# Reading a minibinder's interface with a UPF0310 protein

The binder covers a surface made mostly of loops, with helix and strand residues alongside, on the Microbacteriaceae UPF0310 protein SAMN05216219_2631. This surface mixes aromatic rings, aliphatic side chains and polar or charged groups.

Target sequence: MAIRYWLAVASRDHVRNAVDLGIAQVNHGTRPNLERMGDADGIVYYSPKTEYPEGDPLKQFTAIGRIAGTELYQALSMDWRPWRRRVDWDLTAEPAPIRPLLGSLEFTRNAPNWGYQLRAGLLELSRHDFEIVRDAMRRPSPDDRRYPEERHWL

Starting 69-residue minibinder: RKKRKEEYRFLHFLTPMMLKAEVAIKKGSPGAVAGERFLKLTQAELRAAFRQFIADHGDDDDDDDDYAQ

Modelled complex:
Amino acid sequence: MAIRYWLAVASRDHVRNAVDLGIAQVNHGTRPNLERMGDADGIVYYSPKTEYPEGDPLKQFTAIGRIAGTELYQALSMDWRPWRRRVDWDLTAEPAPIRPLLGSLEFTRNAPNWGYQLRAGLLELSRHDFEIVRDAMRRPSPDDRRYPEERHWL
Amino acid sequence: RKKRKEEYRFLHFLTPMMLKAEVAIKKGSPGAVAGERFLKLTQAELRAAFRQFIADHGDDDDDDDDYAQ
């Protein structure tokens, strides 16, 4: 089956916990969108804020990985029982802001209201867009790096 | 409309508490015992905790960018 790519939306706080657990949970723990995902599909989290509801704006891609296996399962420790997928998260990835990528990403470059697409909590990405985000998460923005050792002119 | 917004707020209350509890249990953090108790609560108990949270912190209606996380 062809590999598909997914953008999920959650706060950075949610994403940090999801990465620590090795899972993805979307749409308040519902099943339908997780069922669309296949083994080895790419998944990336986008975080508009650091946390909900009192968090700060962030607007960064915060985790990237691959769906691990075909199992869709419910947490069994609560009466609520949210649905999850297991994910092999890339623990070497760095967060990357979306703003420098708006001209390159297919889902944003001709969509002035691109953020509206994200209200559903999940969006299918093209392979092109997934690879742009993956590459951005491998190489942090130059604005986030200082070169103290590069002050040779002092 | 109001019923859907209240349920959305409940799920926003519940989700981070559940994930934090699970992480604490997995890592053996100081909150693991409290986390184990939290994860055994019934839906009725969780909704009572949410009502108490609202009573303690007020009704915050400024979540205009609610995402279905």
């Amino acid at each position: 089956m062809a590999i598909r790519y997914w953008l999920a939306v959650a706060s950075r706080d949610h994403v940090r916990n999801a990465v620590d657990l090795g899972i993805a949970q979307v749409n308040h723990g519902t099943r339908p969108n997780l069922e669309r995902m296949g083994d080895a599909d790419g998944i990336v989290y986008y975080s508009p804020k650091t946390e909900y509801p009192e968090g700060d704006p962030l607007k960064q891609f915060t985790a990237i990985g691959r769906i691990a296996g075909t199992e869709l399962y419910q947490a069994l420790s609560m009466d609520w029982r949210p649905w999850r997928r297991r994910v092999d998260w890339d623990l070497t990835a760095e967060p990357a802001p979306i703003r420098p990528l708006l001209g390159s990403l297919e889902f944003t470059r001709n969509a002035p209201n691109w953020g509206y697409q994200l209200r559903a909590g999940l969006l299918e990405l093209s392979r092109h867009d997934f690879e742009i985000v993956r590459d951005a998460m491998r190489r942090p923005s130059p604005d986030d790096r200082r070169y103290p050792e590069e002050r040779h002119w002092l | 409309r109001k019923k859907r917004k209240e349920e959305y707020r409940f799920l926003h209350f519940l989700t981070p508490m559940m994930l934090k509890a699970e992480v604490a249990i997995k890592k053996g953090s100081p909150g693991a015992v409290a986390g184990e108790r939290f994860l055994k609560l019934t839906q009725a108990e969780l909704r009572a905790a949410f009502r108490q949270f609202i009573a303690d912190h007020g009704d915050d209606d400024d979540d205009d960018d609610d995402y279905a996380q």

All structures and binding changes here are computed, and none is confirmed by measurement. Each variant is made from the best design so far, called the template, and compared with it. Residues belong to the binder unless identified as the target's.

## The first helix and its flanking contacts

Is the binder predicted to be worse after editing tyrosine 8 to arginine and methionine 18 to glutamine?

No, it is predicted to bind about the same. In the first helix, Arg8 still lies against target His28. Gln18 keeps methionine's contacts with target Met78, Trp80 and Pro82 and adds a hydrogen bond to that tryptophan's backbone. Leu14 and Leu39 each lose an interaction with target Met78, possibly offsetting the gain.

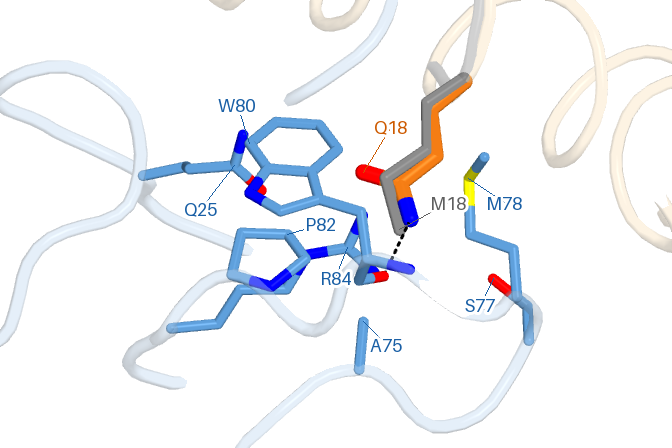
Methionine 18 to glutamine, with the old side chain gray, the new one orange and target residues, including Met78, Trp80 and Pro82, blue. Here and below, any dashes link polar atoms that lie close in one sampled model; a bond that most other predictions lack is treated as absent in the text.

Is the variant with lysine 27 to asparagine and glutamine 69 to threonine better, worse or the same?

About the same, by prediction. Asn27 replaces a salt bridge to target Asp20 with a hydrogen bond, while Lys26 takes up the bridge, perhaps compensating. In the tail, Thr69 gives up glutamine's contacts with target Ala10 and Ser11.

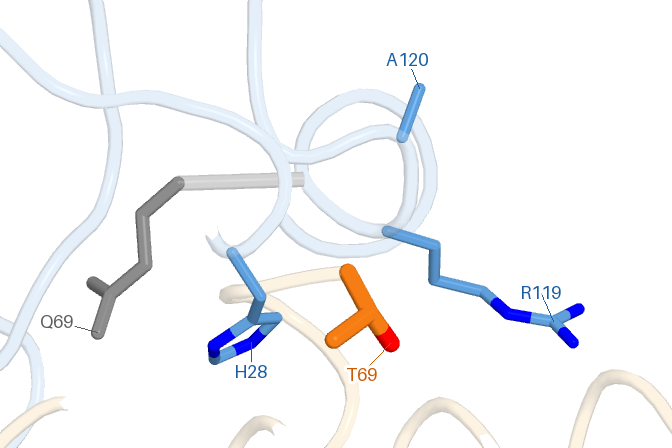
Glutamine 69 to threonine near target His28 and Arg119, with the old binder overlaid on the new pose.

Does editing histidine 12 to asparagine and threonine 42 to asparagine reduce the hold on the target?

No, the predicted hold becomes firmer, and this variant becomes the template. His12 rests against target His28 and Tyr52, whereas Asn12 hydrogen-bonds to both and still leans on the tyrosine. Position 42 only grazes target Asp79 either way. A small amide may suit these polar rings, although neither edit is tested alone.

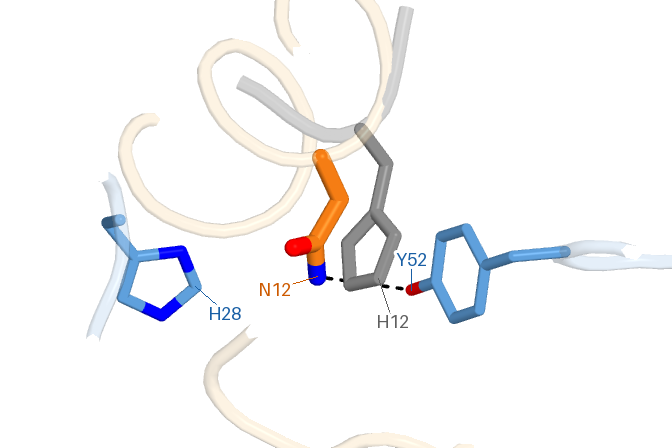
Histidine 12 to asparagine beside target His28 and Tyr52.

How would you describe the impact of glutamate 22 to aspartate and leucine 39 to phenylalanine?

Strongly negative, the prediction says. The shorter Asp22 keeps glutamate's contacts, including the salt bridge to target Arg84. In the second helix, Phe39 retains target Met78 but loses target Ser77, while Phe38, Gln43 and Leu46 lose contacts with the same loop. The bulkier ring may unsettle this region, but either edit could be responsible.

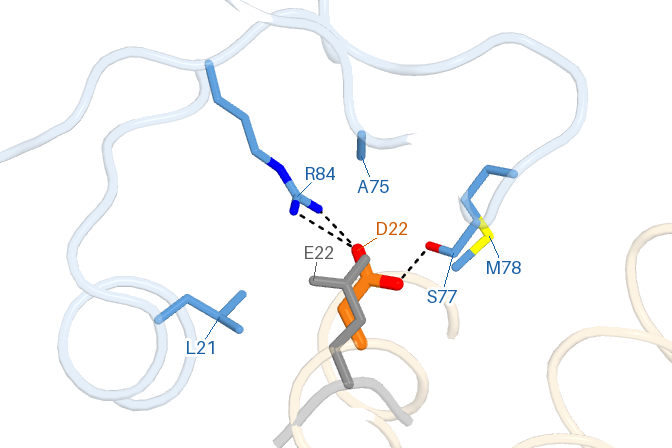
Glutamate 22 to aspartate among target Leu21, Ser77 and Arg84.

## The tail and the target's helix

Is binding expected to be worse after lysine 27 to asparagine and alanine 68 to tyrosine?

No, it is predicted to be better, and both edits enter the template. Ala68 makes backbone hydrogen bonds to target Asn27 and Arg119. Tyr68 instead bonds to target His28 and nestles against target Val9, Pro48, Leu118 and Arg119, partly replacing Tyr67. Asn27 again hydrogen-bonds to target Asp20 as Lys26 takes the salt bridge. Covering nonpolar surface may help, though the tyrosine's contribution is not isolated.

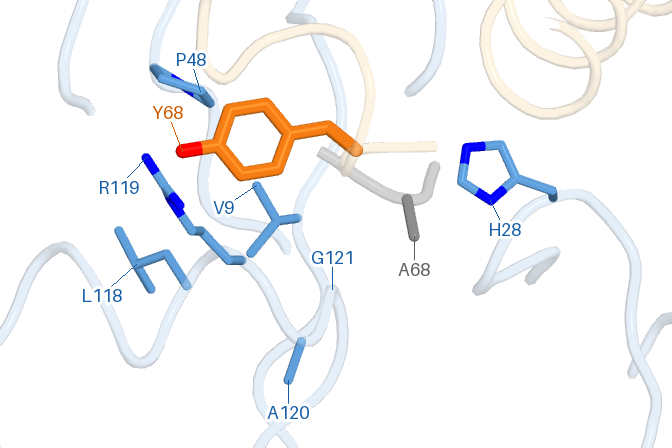
Alanine 68 to tyrosine among target Val9, Pro48, Leu118 and Arg119.

With leucine 19 to histidine and glutamine 69 to leucine, is binding better, worse or the same?

Far worse, as modelled. His19 keeps target Asn17 and hydrogen-bonds to target Gln25, but loses leucine's contact with target His14. Leu69 touches that histidine but lacks glutamine's hydrogen bonds to target Val9, Ser11 and His28. Either loss could matter.

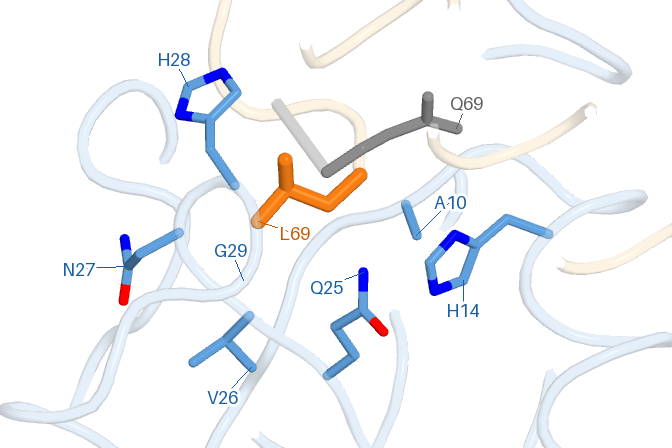
Glutamine 69 to leucine near target Ala10, His14 and His28.

Do lysine 26 to asparagine and asparagine 27 to arginine loosen the hold?

No, the computed hold is essentially unaffected. Asn26 loses lysine's salt bridge and hydrogen bond to target Asp20, but Arg27 supplies a new bridge. A positive charge at either position seems to serve.

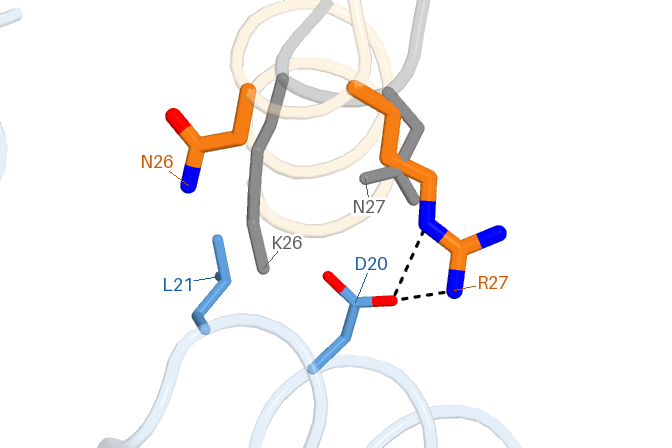
Lysine 26 to asparagine and asparagine 27 to arginine beside target Asp20 and Leu21.

## Around the target's His28 and Tyr52

What is the impact of arginine 9 to tyrosine and aspartate 61 to lysine?

Negative, by prediction. Both residues at position 9 merely brush target Tyr52. Asp61 has no lasting contact, and Lys61 hardly reaches target Pro53. Glu22 loses a hydrogen bond to target Ser77, but contacts at the edited sites do not explain the decline.

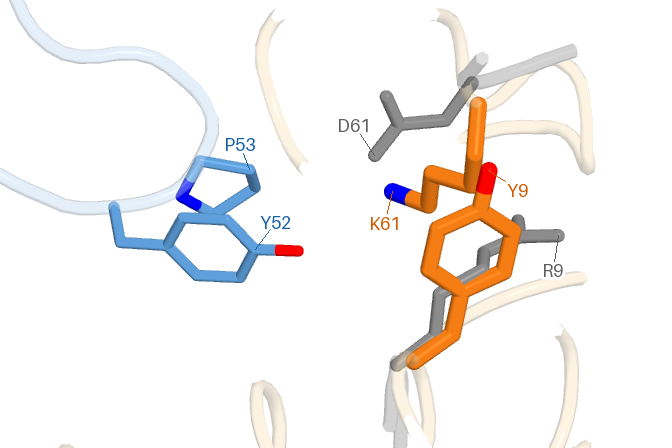
Arginine 9 to tyrosine and aspartate 61 to lysine, with target Tyr52 and Pro53.

Is the binder worse after glutamate 6 to arginine and tyrosine 8 to arginine?

Yes, it is predicted to bind worse. Position 6 has no stable contact either way. Arg8 loses tyrosine's contact with target His28 and sits near the likewise positive target Arg119. Repulsion is plausible but would depend on context, since Arg8 is tolerated alongside Gln18 in the earlier variant.

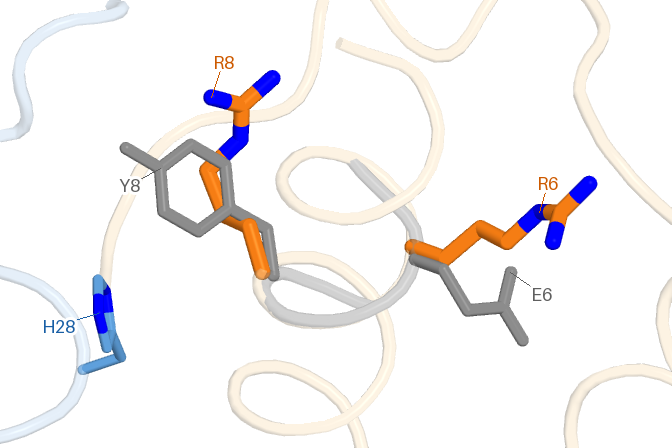
Glutamate 6 to arginine and tyrosine 8 to arginine, with target His28.

Is the proline 16 to histidine variant better, worse or the same as the template?

Better in predicted binding, and it becomes the template. Pro16 only skims target Asp13, whereas His16 settles against target Tyr52. Hydrogen bonds appear from the Arg9 backbone to that tyrosine, from Thr15 to target Gln25 and from Gln43 to the backbone of target Asp79. This single edit probably works by adding a ring contact, and perhaps by relieving proline's strain on the helix.

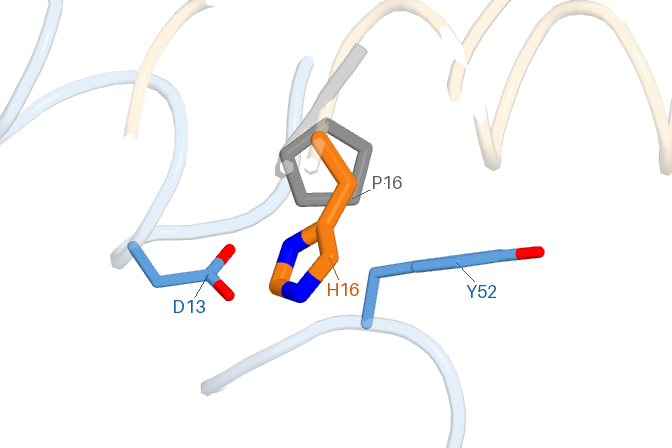
Proline 16 to histidine, with target Asp13 and Tyr52.

Do tyrosine 8 to lysine and phenylalanine 53 to glutamine reduce the hold?

Yes, the modelled hold is reduced. Lys8 scarcely reaches target His28, and Gln53, in the third helix, gives up phenylalanine's close fit with target Tyr52 and Pro53. His16 also leaves that tyrosine. Flexible polar chains may replace these rings poorly.

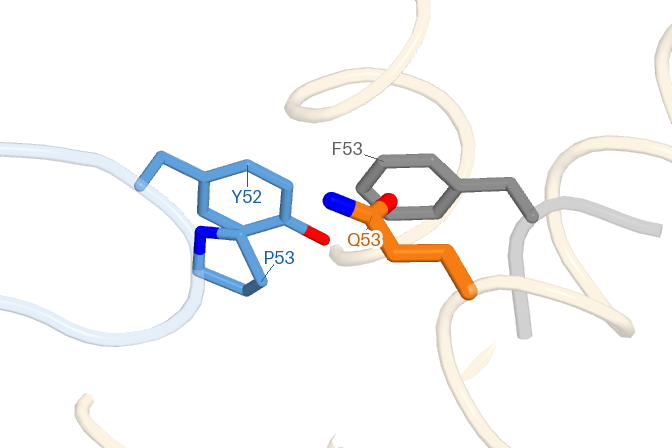
Phenylalanine 53 to glutamine beside target Tyr52 and Pro53.

## The tail and the middle of the first helix

How do aspartate 64 to asparagine and tyrosine 68 to asparagine affect binding?

Negligibly, according to the prediction. Position 64 loses only a faint contact with target Arg119. In this template Tyr68 rests on target Ala10 alone, and Asn68 grazes target Val9, Pro48 and Arg119. The shifting contacts suggest a loosely placed tail.

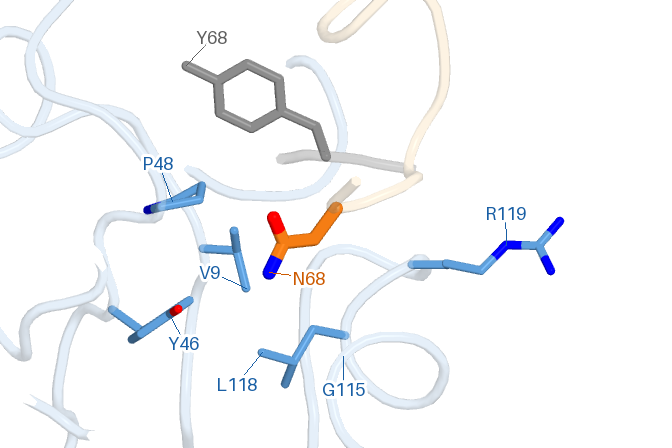
Tyrosine 68 to asparagine near target Val9, Pro48 and Arg119, with the old binder overlaid on the new pose.

Is binding worse after leucine 11 to arginine and leucine 19 to glutamine?

Yes, it is predicted to be far worse. Arg11 keeps leucine's contact with target His28, while Gln19 retains target Asn17 and trades target His14 for target Leu21. Both polar replacements of Leu19 lose the histidine and accompany large declines, suggesting a nonpolar preference, though each comes with another edit.

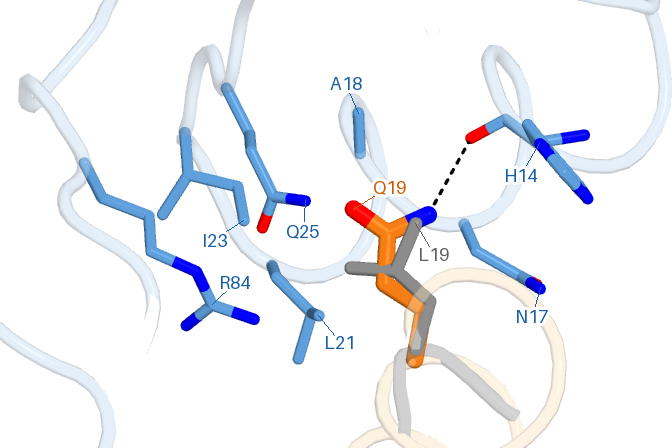
Leucine 19 to glutamine among target His14, Asn17 and Leu21.

## The third helix and adjoining segments

Is the glutamate 45 to glutamine variant better, worse or the same?

About the same, as computed. Neither side chain consistently meets the target, so this charge appears to matter little.

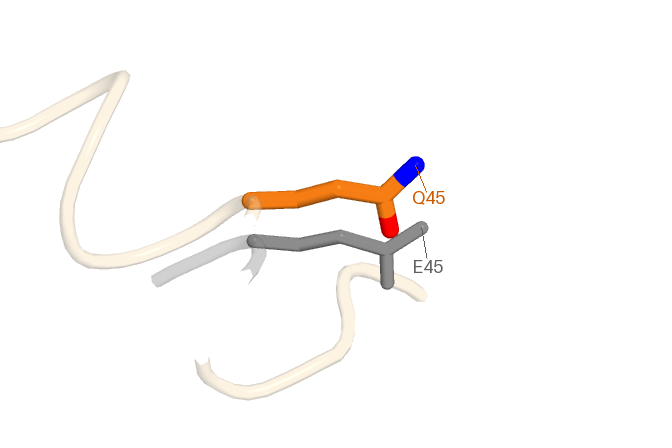
Glutamate 45 to glutamine, with no target residue close enough to show.

Do glutamate 36 to alanine and glutamine 43 to leucine weaken the hold?

Yes, the predicted hold is greatly reduced. Position 36 makes no lasting contact before or after. Gln43 lies against target Asp79, each hydrogen-bonding to the other's backbone, and Leu43 loses all of this. The missing amide is a likely cause, although an indirect effect of Ala36 remains possible.

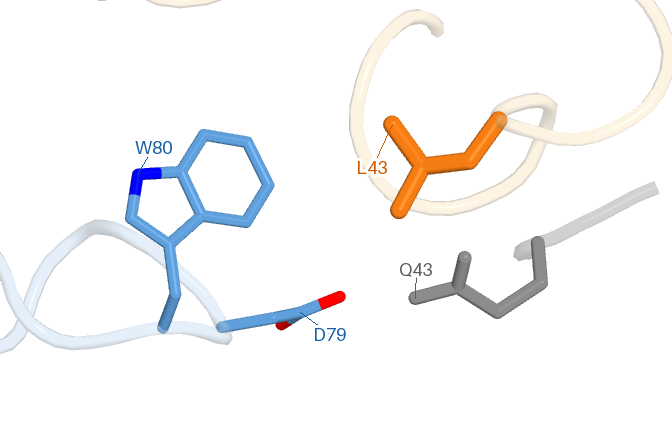
Glutamine 43 to leucine near target Asp79 and Trp80, with the old binder overlaid on the new pose.

How would you describe the impact of tyrosine 67 to leucine and glutamine 69 to arginine?

Negligible, as modelled. Neither original residue engages the target much in this template. Leu67 brushes target His28, while Arg69 meets target Val9 and makes a backbone hydrogen bond to that histidine, with no evident benefit.

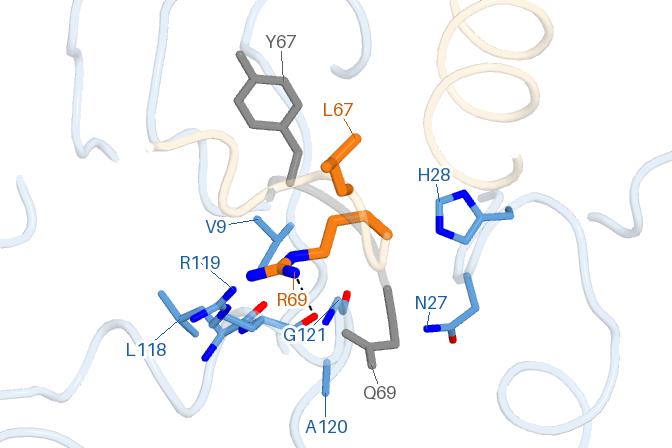
Tyrosine 67 to leucine and glutamine 69 to arginine near target Val9, His28 and Arg119.

Is the binder worse after phenylalanine 13 to tryptophan and glutamine 43 to asparagine?

Yes, it is expected to bind worse. Trp13 loses a glancing contact with target Tyr52, from which Arg9 and His16 also detach. Asn43 stays on target Asp79 but no longer bonds to its backbone, perhaps because it is one carbon shorter. The two effects cannot be separated.

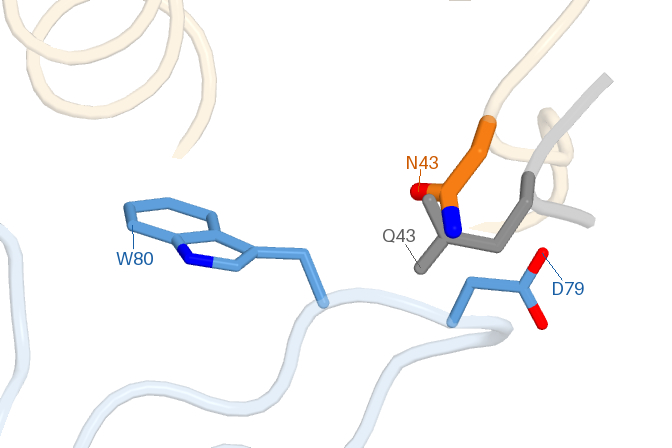
Glutamine 43 to asparagine beside target Asp79 and Trp80.

Is the phenylalanine 53 to isoleucine variant better, worse or the same?

Worse, by prediction. Ile53 loses the ring's contacts with target Tyr52 and Pro53, and Thr15, His16 and Gln43 each lose an interaction. Since glutamine also fails to keep these contacts, the ring's shape and reach seem more important than hydrophobicity alone.

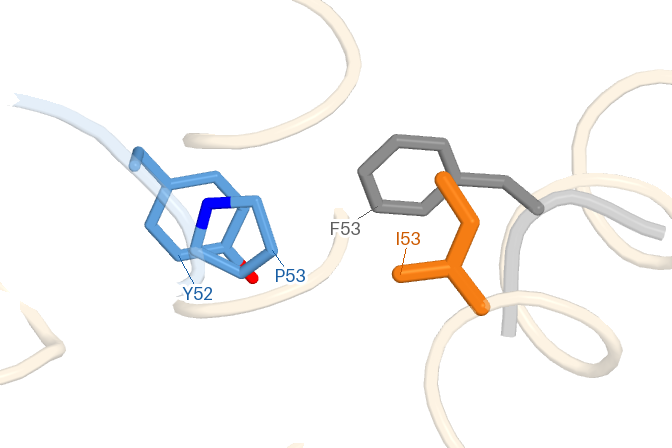
Phenylalanine 53 to isoleucine, with target Tyr52 and Pro53.

## The whole interface

The best design carries histidine 12 to asparagine, proline 16 to histidine, lysine 27 to asparagine, threonine 42 to asparagine and alanine 68 to tyrosine. It is predicted to bind far better than the starting design, with a confidently modelled interface.

Final sequence: RKKRKEEYRFLNFLTHMMLKAEVAIKNGSPGAVAGERFLKLNQAELRAAFRQFIADHGDDDDDDDDYYQ

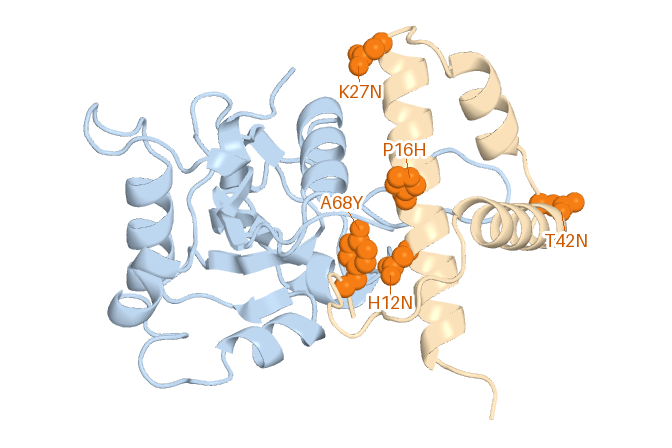
The final complex, with the target pale blue, the binder pale orange and side chains that differ from the start as orange spheres.

The predictions favor surrounding target Tyr52 with rings at positions 16 and 53, where single edits support histidine and phenylalanine respectively. Paired edits point less certainly to a small amide at 12 for target His28, leucine at 19 for target His14 and Asn17, and glutamine at 43 for target Asp79. They also favor keeping Glu22 by target Arg84 and Leu39 on the loop bearing target Met78. A positive charge at either 26 or 27 can pair with target Asp20.

The predictions disfavor proline at 16 and isoleucine at 53. They also suggest avoiding polar residues at 19, a shorter or nonpolar side chain at 43, and Asp22 combined with Phe39. Positive charges replacing Tyr8 or Leu11 deserve caution. Position 45 tolerates losing its charge, and the tail accepts several substitutions, though not every variant edited there keeps its predicted binding.